The target is a DUF86 domain-containing protein, and the binder is a nanobody of 113 residues. The site combines helical surface with loop, and it is rich in charged side chains.

Target sequence: MLESNKQLTYSGDEVIEVLKEIEIILVSLHKIGSYYGTKIQEYGEEKYRHEYERETTRFIDEWGVTHKLANIRKILSGKFDNTLDVDNMDDLEKAMEGLENWSKPINKLER

Starting nanobody: DVQLQASGGGSVQAGGSLRLSCVASQNVDSFKLIGWYRQVPGSQRERVALIDGAGIIYAGSVEGRFTISRDNAKNSIYLQMNNLKPEDSAVYYCRAKNKDIYWGQGTQVTVSS

In silico complex, binder last:
Amino acid sequence: MLESNKQLTYSGDEVIEVLKEIEIILVSLHKIGSYYGTKIQEYGEEKYRHEYERETTRFIDEWGVTHKLANIRKILSGKFDNTLDVDNMDDLEKAMEGLENWSKPINKLER
Amino acid sequence: DVQLQASGGGSVQAGGSLRLSCVASQNVDSFKLIGWYRQVPGSQRERVALIDGAGIIYAGSVEGRFTISRDNAKNSIYLQMNNLKPEDSAVYYCRAKNKDIYWGQGTQVTVSS
Repeated sequence: MLESNKQLTYSGDEVIEVLKEIEIILVSLHKIGSYYGTKIQEYGEEKYRHEYERETTRFIDEWGVTHKLANIRKILSGKFDNTLDVDNMDDLEKAMEGLENWSKPINKLER
Repeated sequence: DVQLQASGGGSVQAGGSLRLSCVASQNVDSFKLIGWYRQVPGSQRERVALIDGAGIIYAGSVEGRFTISRDNAKNSIYLQMNNLKPEDSAVYYCRAKNKDIYWGQGTQVTVSS
């Protein structure tokens, strides 16, 4: 890790902007999960499963959750020195190497 | 084999603009990472702008002045560089990455005071 990347300085305003985005996402998803978790426990999964899935997806889409996460990443990554090492990777790229992400399902010829 | 062709460099006065282009030999969505890097003589290359699966990341020094974009139909990415400063003078490279790293040829950007 480059010496310049061992300590990063952010303004309080930058940190608060990140925390506000996290708060909206975290609390909203918790409330959706708690509400529908109770309904499914009381009335069965058949009755409320589709609504839980729909409202979760609707929140992600309509509240711009992906955009909020991208903004968080932009703010946090913006202080890094992006100089490449001899392996042609910067410090953030090395740290993220090997993380698993969702990928589309494997195509099946019989479908 | 992946081929990348960068173009659009030139000389401009401080405060000016340039637009860089990079054409890939395959669909740019096929890469985990694709973007623009730059190098001044005597230094290592540094990341300027990057597109990944989650969006766009800029170096702090170019945030608000540079815009990366892509056109999948043309297998291309672009770098719109506005309000250029003398410290932006460098050779600019496009890079694409999956498991392997692929570099384009450099294009020179020179910004005069």

Numbering runs sequentially along each chain and follows no antibody scheme. All structures and binding effects here are model predictions, and experiments might show something different.

At the start, the binder's framework lies along the target's loop around N82, T83 and L84. The binder's D52 and E63 form salt bridges with the target's R73 and K74, while its R95 and K97 pair with the target's E93 and E97. Each candidate is compared with the working design, the best one so far.

The outcome of R95L is a large predicted loss of binding. In CDR3, arginine pairs with the target's E93 and donates a hydrogen bond to the backbone of its N88. Leucine can do neither, and the complex can no longer be modelled with confidence.

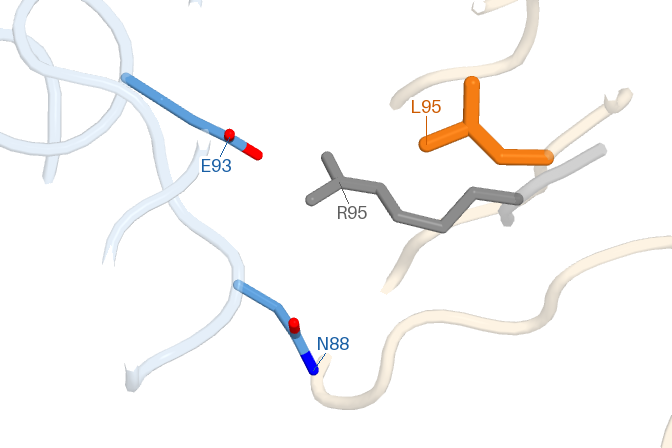
R95L beside the target's N88 and E93, with the old side chain gray, the new one orange and target residues blue. In every panel, a dashed line is a polar contact in that particular model; some don't hold up in repeat predictions, and the text doesn't count them.

For I34M/I56T, predicted binding moves upward, and both changes enter the working design. Position 34 in CDR1 makes no lasting target contact with either side chain. In CDR2, I56 grazes the target's R73, and T56 grazes K74 too. A backbone hydrogen bond also appears between the binder's G60 and the target's G78. This candidate alone cannot tell us which change matters.

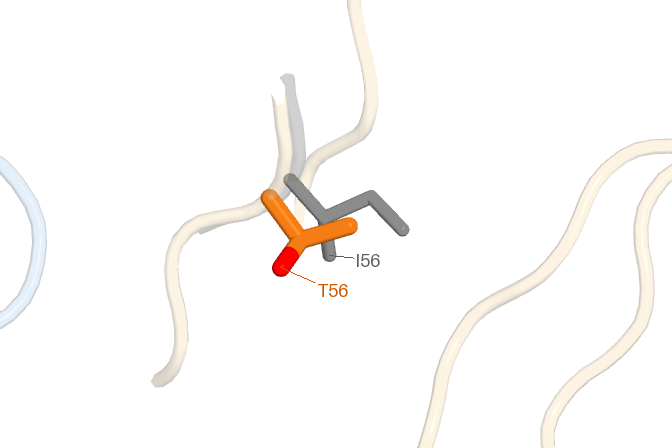
Close-up of I56T, with no target residue near enough to draw.

With A54D, predicted binding suffers badly. The CDR2 alanine only brushes the target's A70 and R73, and with aspartate there is no reliable placement of the binder. An acid near R73 looks attractive, so the contacts leave this unexplained. Perhaps a charge is costly to bury here.

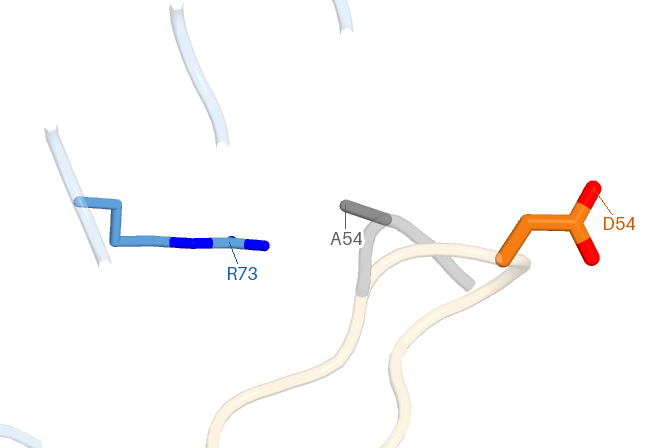
A54D and the target's R73.

After I57M, the binder is predicted to bind as before. Both side chains rest against the target's R73, suggesting that this CDR2 contact tolerates different hydrophobic shapes. We keep isoleucine.

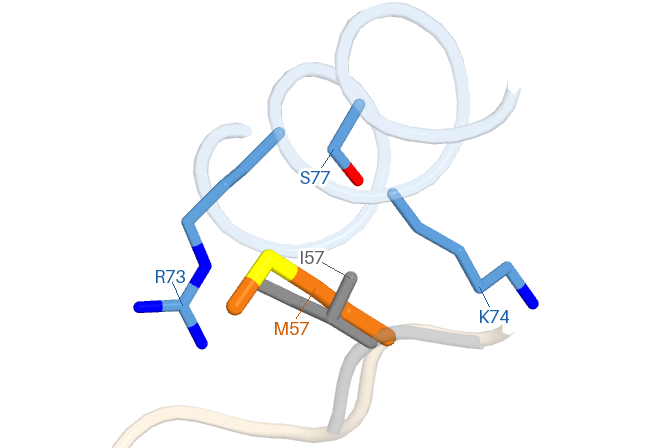
I57M with the target's R73, K74 and S77.

D52R/A54G is predicted to make the binder much weaker. The salt bridge from D52 to the target's R73 gives way to an arginine pressed against another arginine. The backbone of G54 gains a hydrogen bond to R73, and the binder's Y37 gains one to the target's E93, but the G60 backbone bond and K97's packing against E93 disappear. Charge repulsion is the likely culprit, although the changes are not separated.

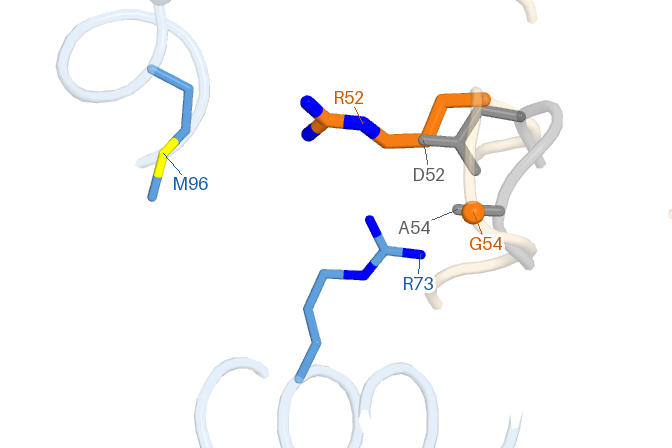
D52R/A54G near the target's R73 and M96.

When R95H is introduced, predicted binding declines sharply, and the model finds no convincing arrangement of the complex. Histidine can form hydrogen bonds, but it is shorter than arginine and mostly neutral. Taken with leucine, this suggests that bridging the target's N88 and E93 takes both reach and positive charge.

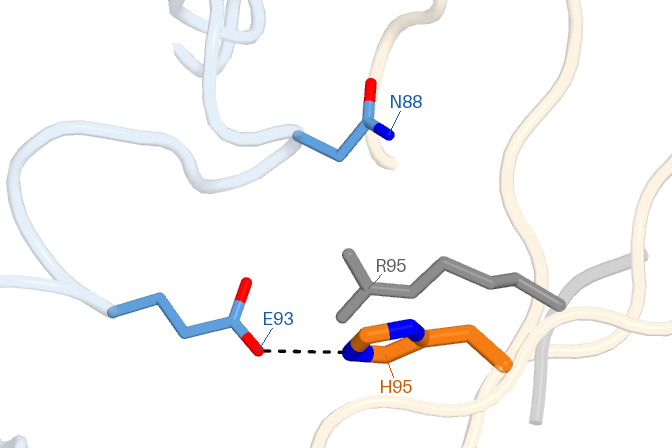
R95H with the target's N88 and E93.

The result of I57L/K97Y is a predicted loss of binding. L57 still leans on the target's R73. In CDR3, tyrosine trades lysine's salt bridge with the target's E97 for a hydrogen bond and gives up the packing against E93. The binder's Y37 and R47 pick up polar contacts with E93, while the G60 backbone bond goes. The missing charge is a plausible cause, but leucine may share the blame.

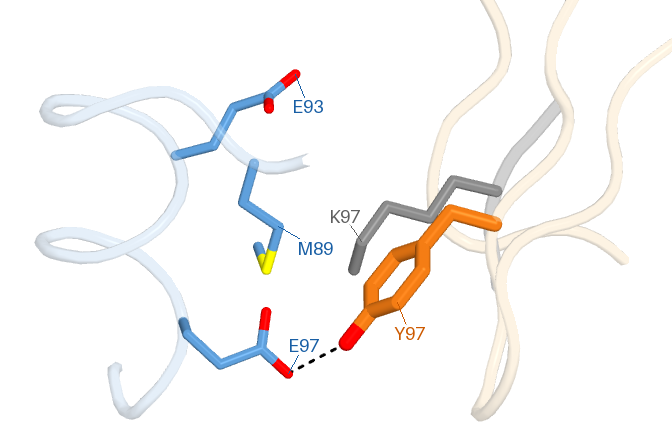
K97Y among the target's M89, E93 and E97.

For T56I, the predicted direction is downward. This reversal leaves M34 in place, so it shows that threonine itself contributes. Both side chains only skim the target's R73 and K74, and the contacts do not reveal why. Isoleucine may be too bulky or too greasy for this charged edge.

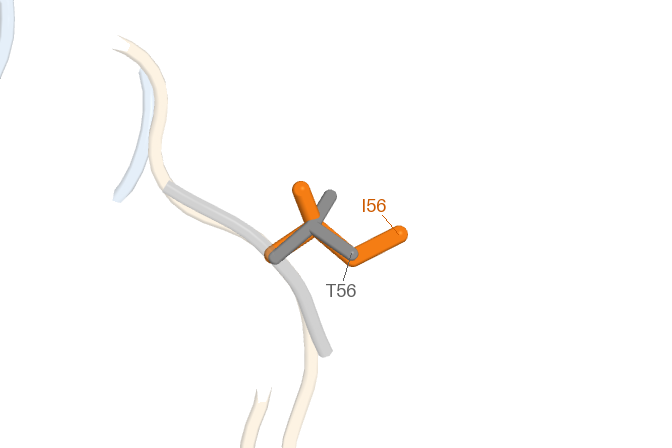
Close-up of T56I, with no target residue within drawing range.

In the case of G55A, modelled binding suffers. Either residue just brushes the target's R73, but the neighbours shift. The binder loses D52's salt bridge, the G60 backbone bond and K97's packing against E93, while its E63 settles against the target's K74. Glycine permits backbone angles that alanine disfavors, so it may let CDR2 position D52 for its partner.

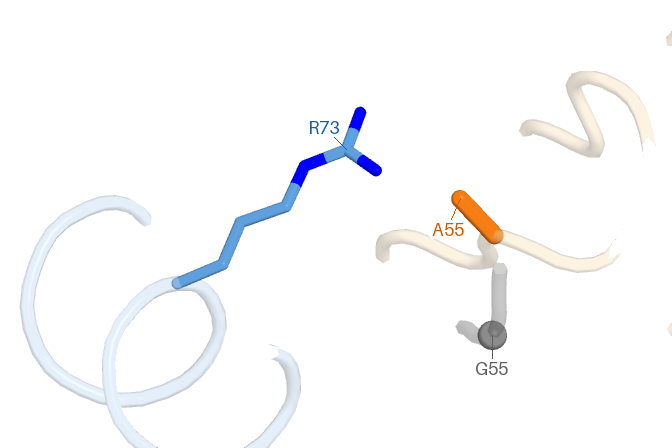
G55A beside the target's R73.

After A54V, the binder is predicted to bind more tightly, and valine joins the working design. Where alanine only grazed the target's A70 and R73, valine nestles against T66. A small, branched hydrophobic side chain seems to fill spare room without bringing in a charge, as aspartate did.

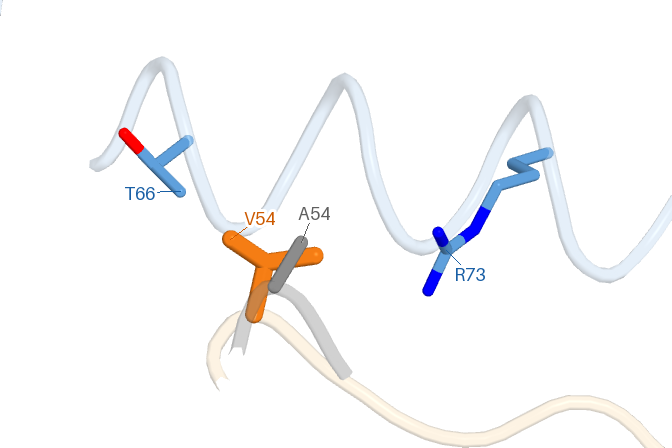
A54V with the target's T66 and R73.

L33Y is expected to render the binder more potent at binding, and it too is carried forward. In the working design, this CDR1 leucine has only a glancing contact with the target's E93. Tyrosine lies against that glutamate and hydrogen-bonds to it, so the gain probably comes from combining packing with a polar partner for the carboxylate.

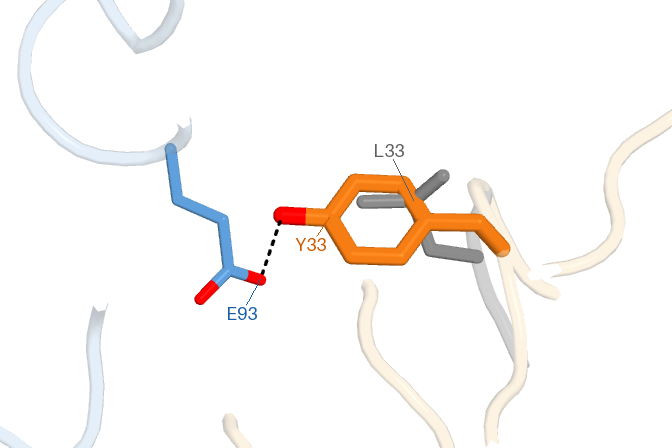
L33Y and the target's E93.

When G53A is introduced, predicted binding holds steady. Neither residue at this CDR2 position keeps contact with the target, and new packing between the binder's I101 and the target's M89 brings no clear benefit. Glycine stays. Notice that the same substitution was costly at position 55, so each glycine needs judging in its own setting.

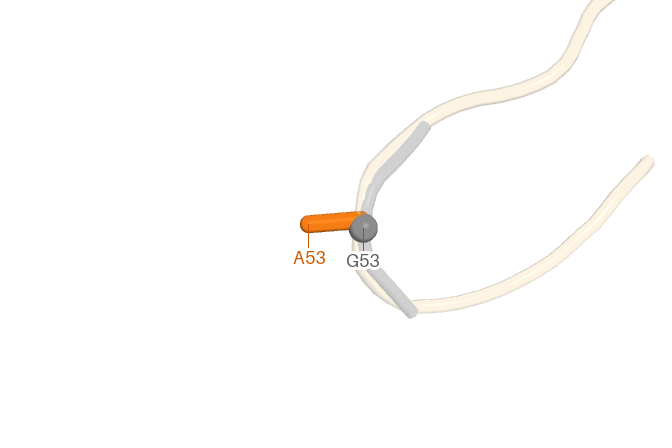
Close-up of G53A, with no target residue close enough to show.

The outcome of V54I is weaker predicted binding. Valine's snug contact with the target's T66 becomes a light touch on T66, A70 and R73. We can infer a narrow size preference, with alanine underfilling the space and isoleucine too long to sit well.

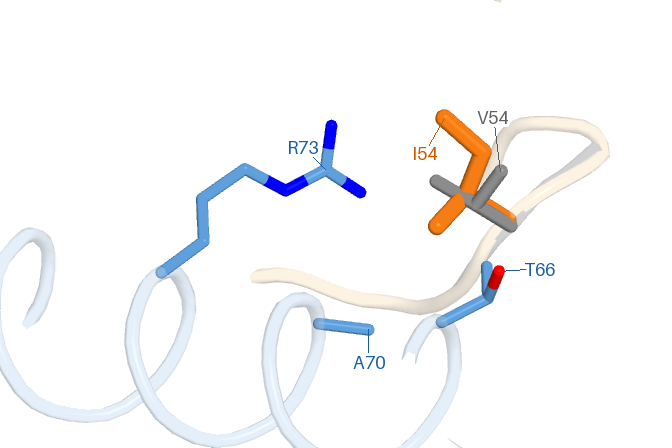
V54I with the target's T66, A70 and R73.

For Y33K/T56V, predicted binding moves neither up nor down. Lysine still lies against the target's E93 and replaces the hydrogen bond with a salt bridge, while V56 skims R73 and K74 as threonine does. The binder's V54 loses its packing with the target's T66, and its Y58 loses that with K74. Gains and losses may cancel, and neither change is kept.

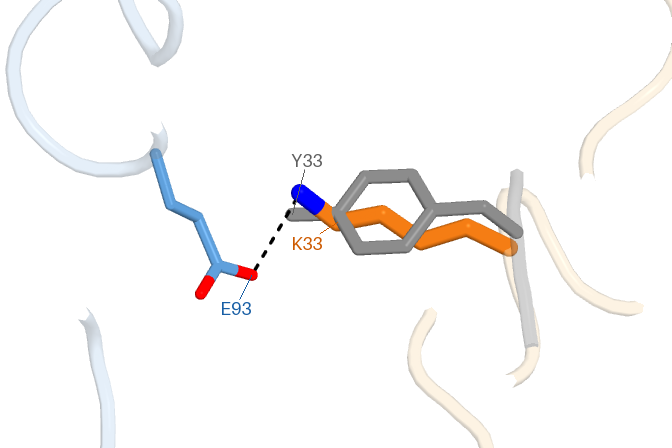
Y33K beside the target's E93.

As for Y58F, predicted binding is unaffected. Both rings at this CDR2 position lie against the target's K74, so the hydroxyl appears dispensable. Tyrosine remains in the working design.

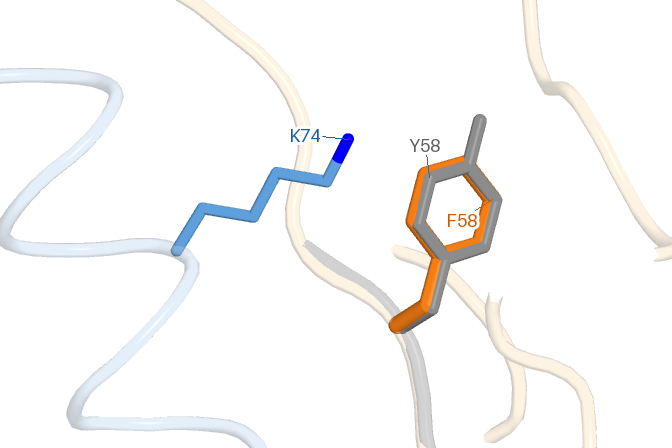
Y58F and the target's K74.

After I57F/Y58G, the binder is predicted to bind about as well as before. F57 covers the target's R73 and S77, as isoleucine does by now. Position 58 loses its ring, but its backbone hydrogen-bonds to the backbone of the target's K74 and to S77. Meanwhile, the binder's Y33 lets go of E93 and its E63 loses the salt bridge with K74. This looks like an even trade, and we keep neither change.

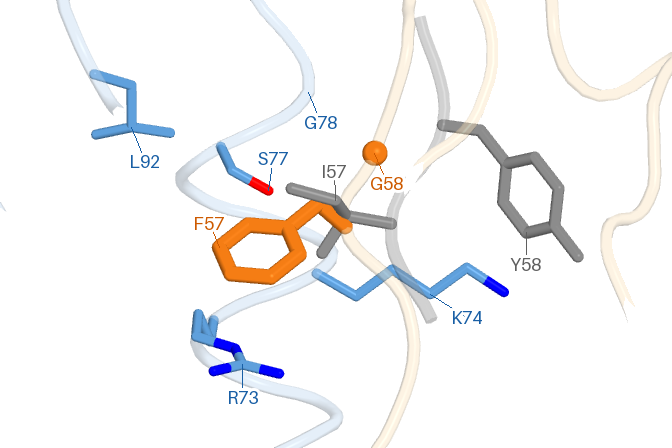
I57F/Y58G among the target's R73, K74, S77, G78 and L92.

T56S is expected to leave binding much the same, so threonine stays. Serine also grazes the target's R73 and K74, although the binder's Y58 slips off K74. Since valine was tolerated too, in a paired change, modest size may matter more at position 56 than the hydroxyl.

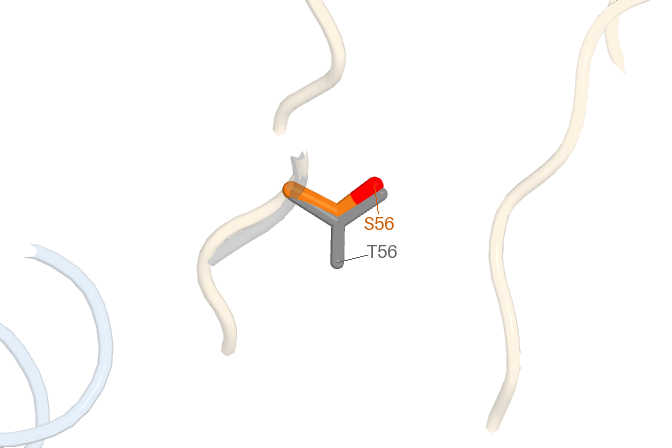
Close-up of T56S, with no target residue near enough to appear.

The best design overall carries L33Y/I34M/A54V/I56T. Its interface is modelled with confidence, and it is predicted to bind far better than the starting nanobody.

Final nanobody: DVQLQASGGGSVQAGGSLRLSCVASQNVDSFKYMGWYRQVPGSQRERVALIDGVGTIYAGSVEGRFTISRDNAKNSIYLQMNNLKPEDSAVYYCRAKNKDIYWGQGTQVTVSS

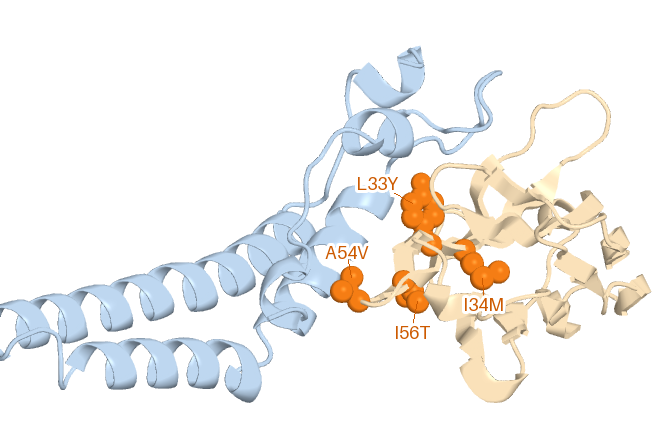
The whole final complex, with the target pale blue, the binder pale orange and side chains that differ from the start as orange spheres.

What does this target want? The predictions favor matched charges first. The binder's R95 reaches the target's E93 and N88, and both replacements fare very poorly. D52 opposite the target's R73 and K97 opposite its E97 also look worth keeping, though they were replaced only in paired changes. Position 33 benefits from a side chain that both covers E93 and bonds to it, with tyrosine the best supported.

In CDR2, the predictions favor valine at 54 against the target's T66, glycine at 55, a small residue such as threonine or serine at 56, and a hydrophobic side chain at 57. Positions 53 and 58 seem more forgiving. The final model also relies on contacts that no candidate tests directly. The binder's Y37, Q44, R45, R47, I101 and W103 hold the target's loop from N82 to D90, and its E63 pairs with the target's K74.

The changes to avoid, on these predictions, are removing the arginine at 95, placing a positive charge at 52, putting aspartate or isoleucine at 54, adding a side chain at 55 and returning to isoleucine at 56.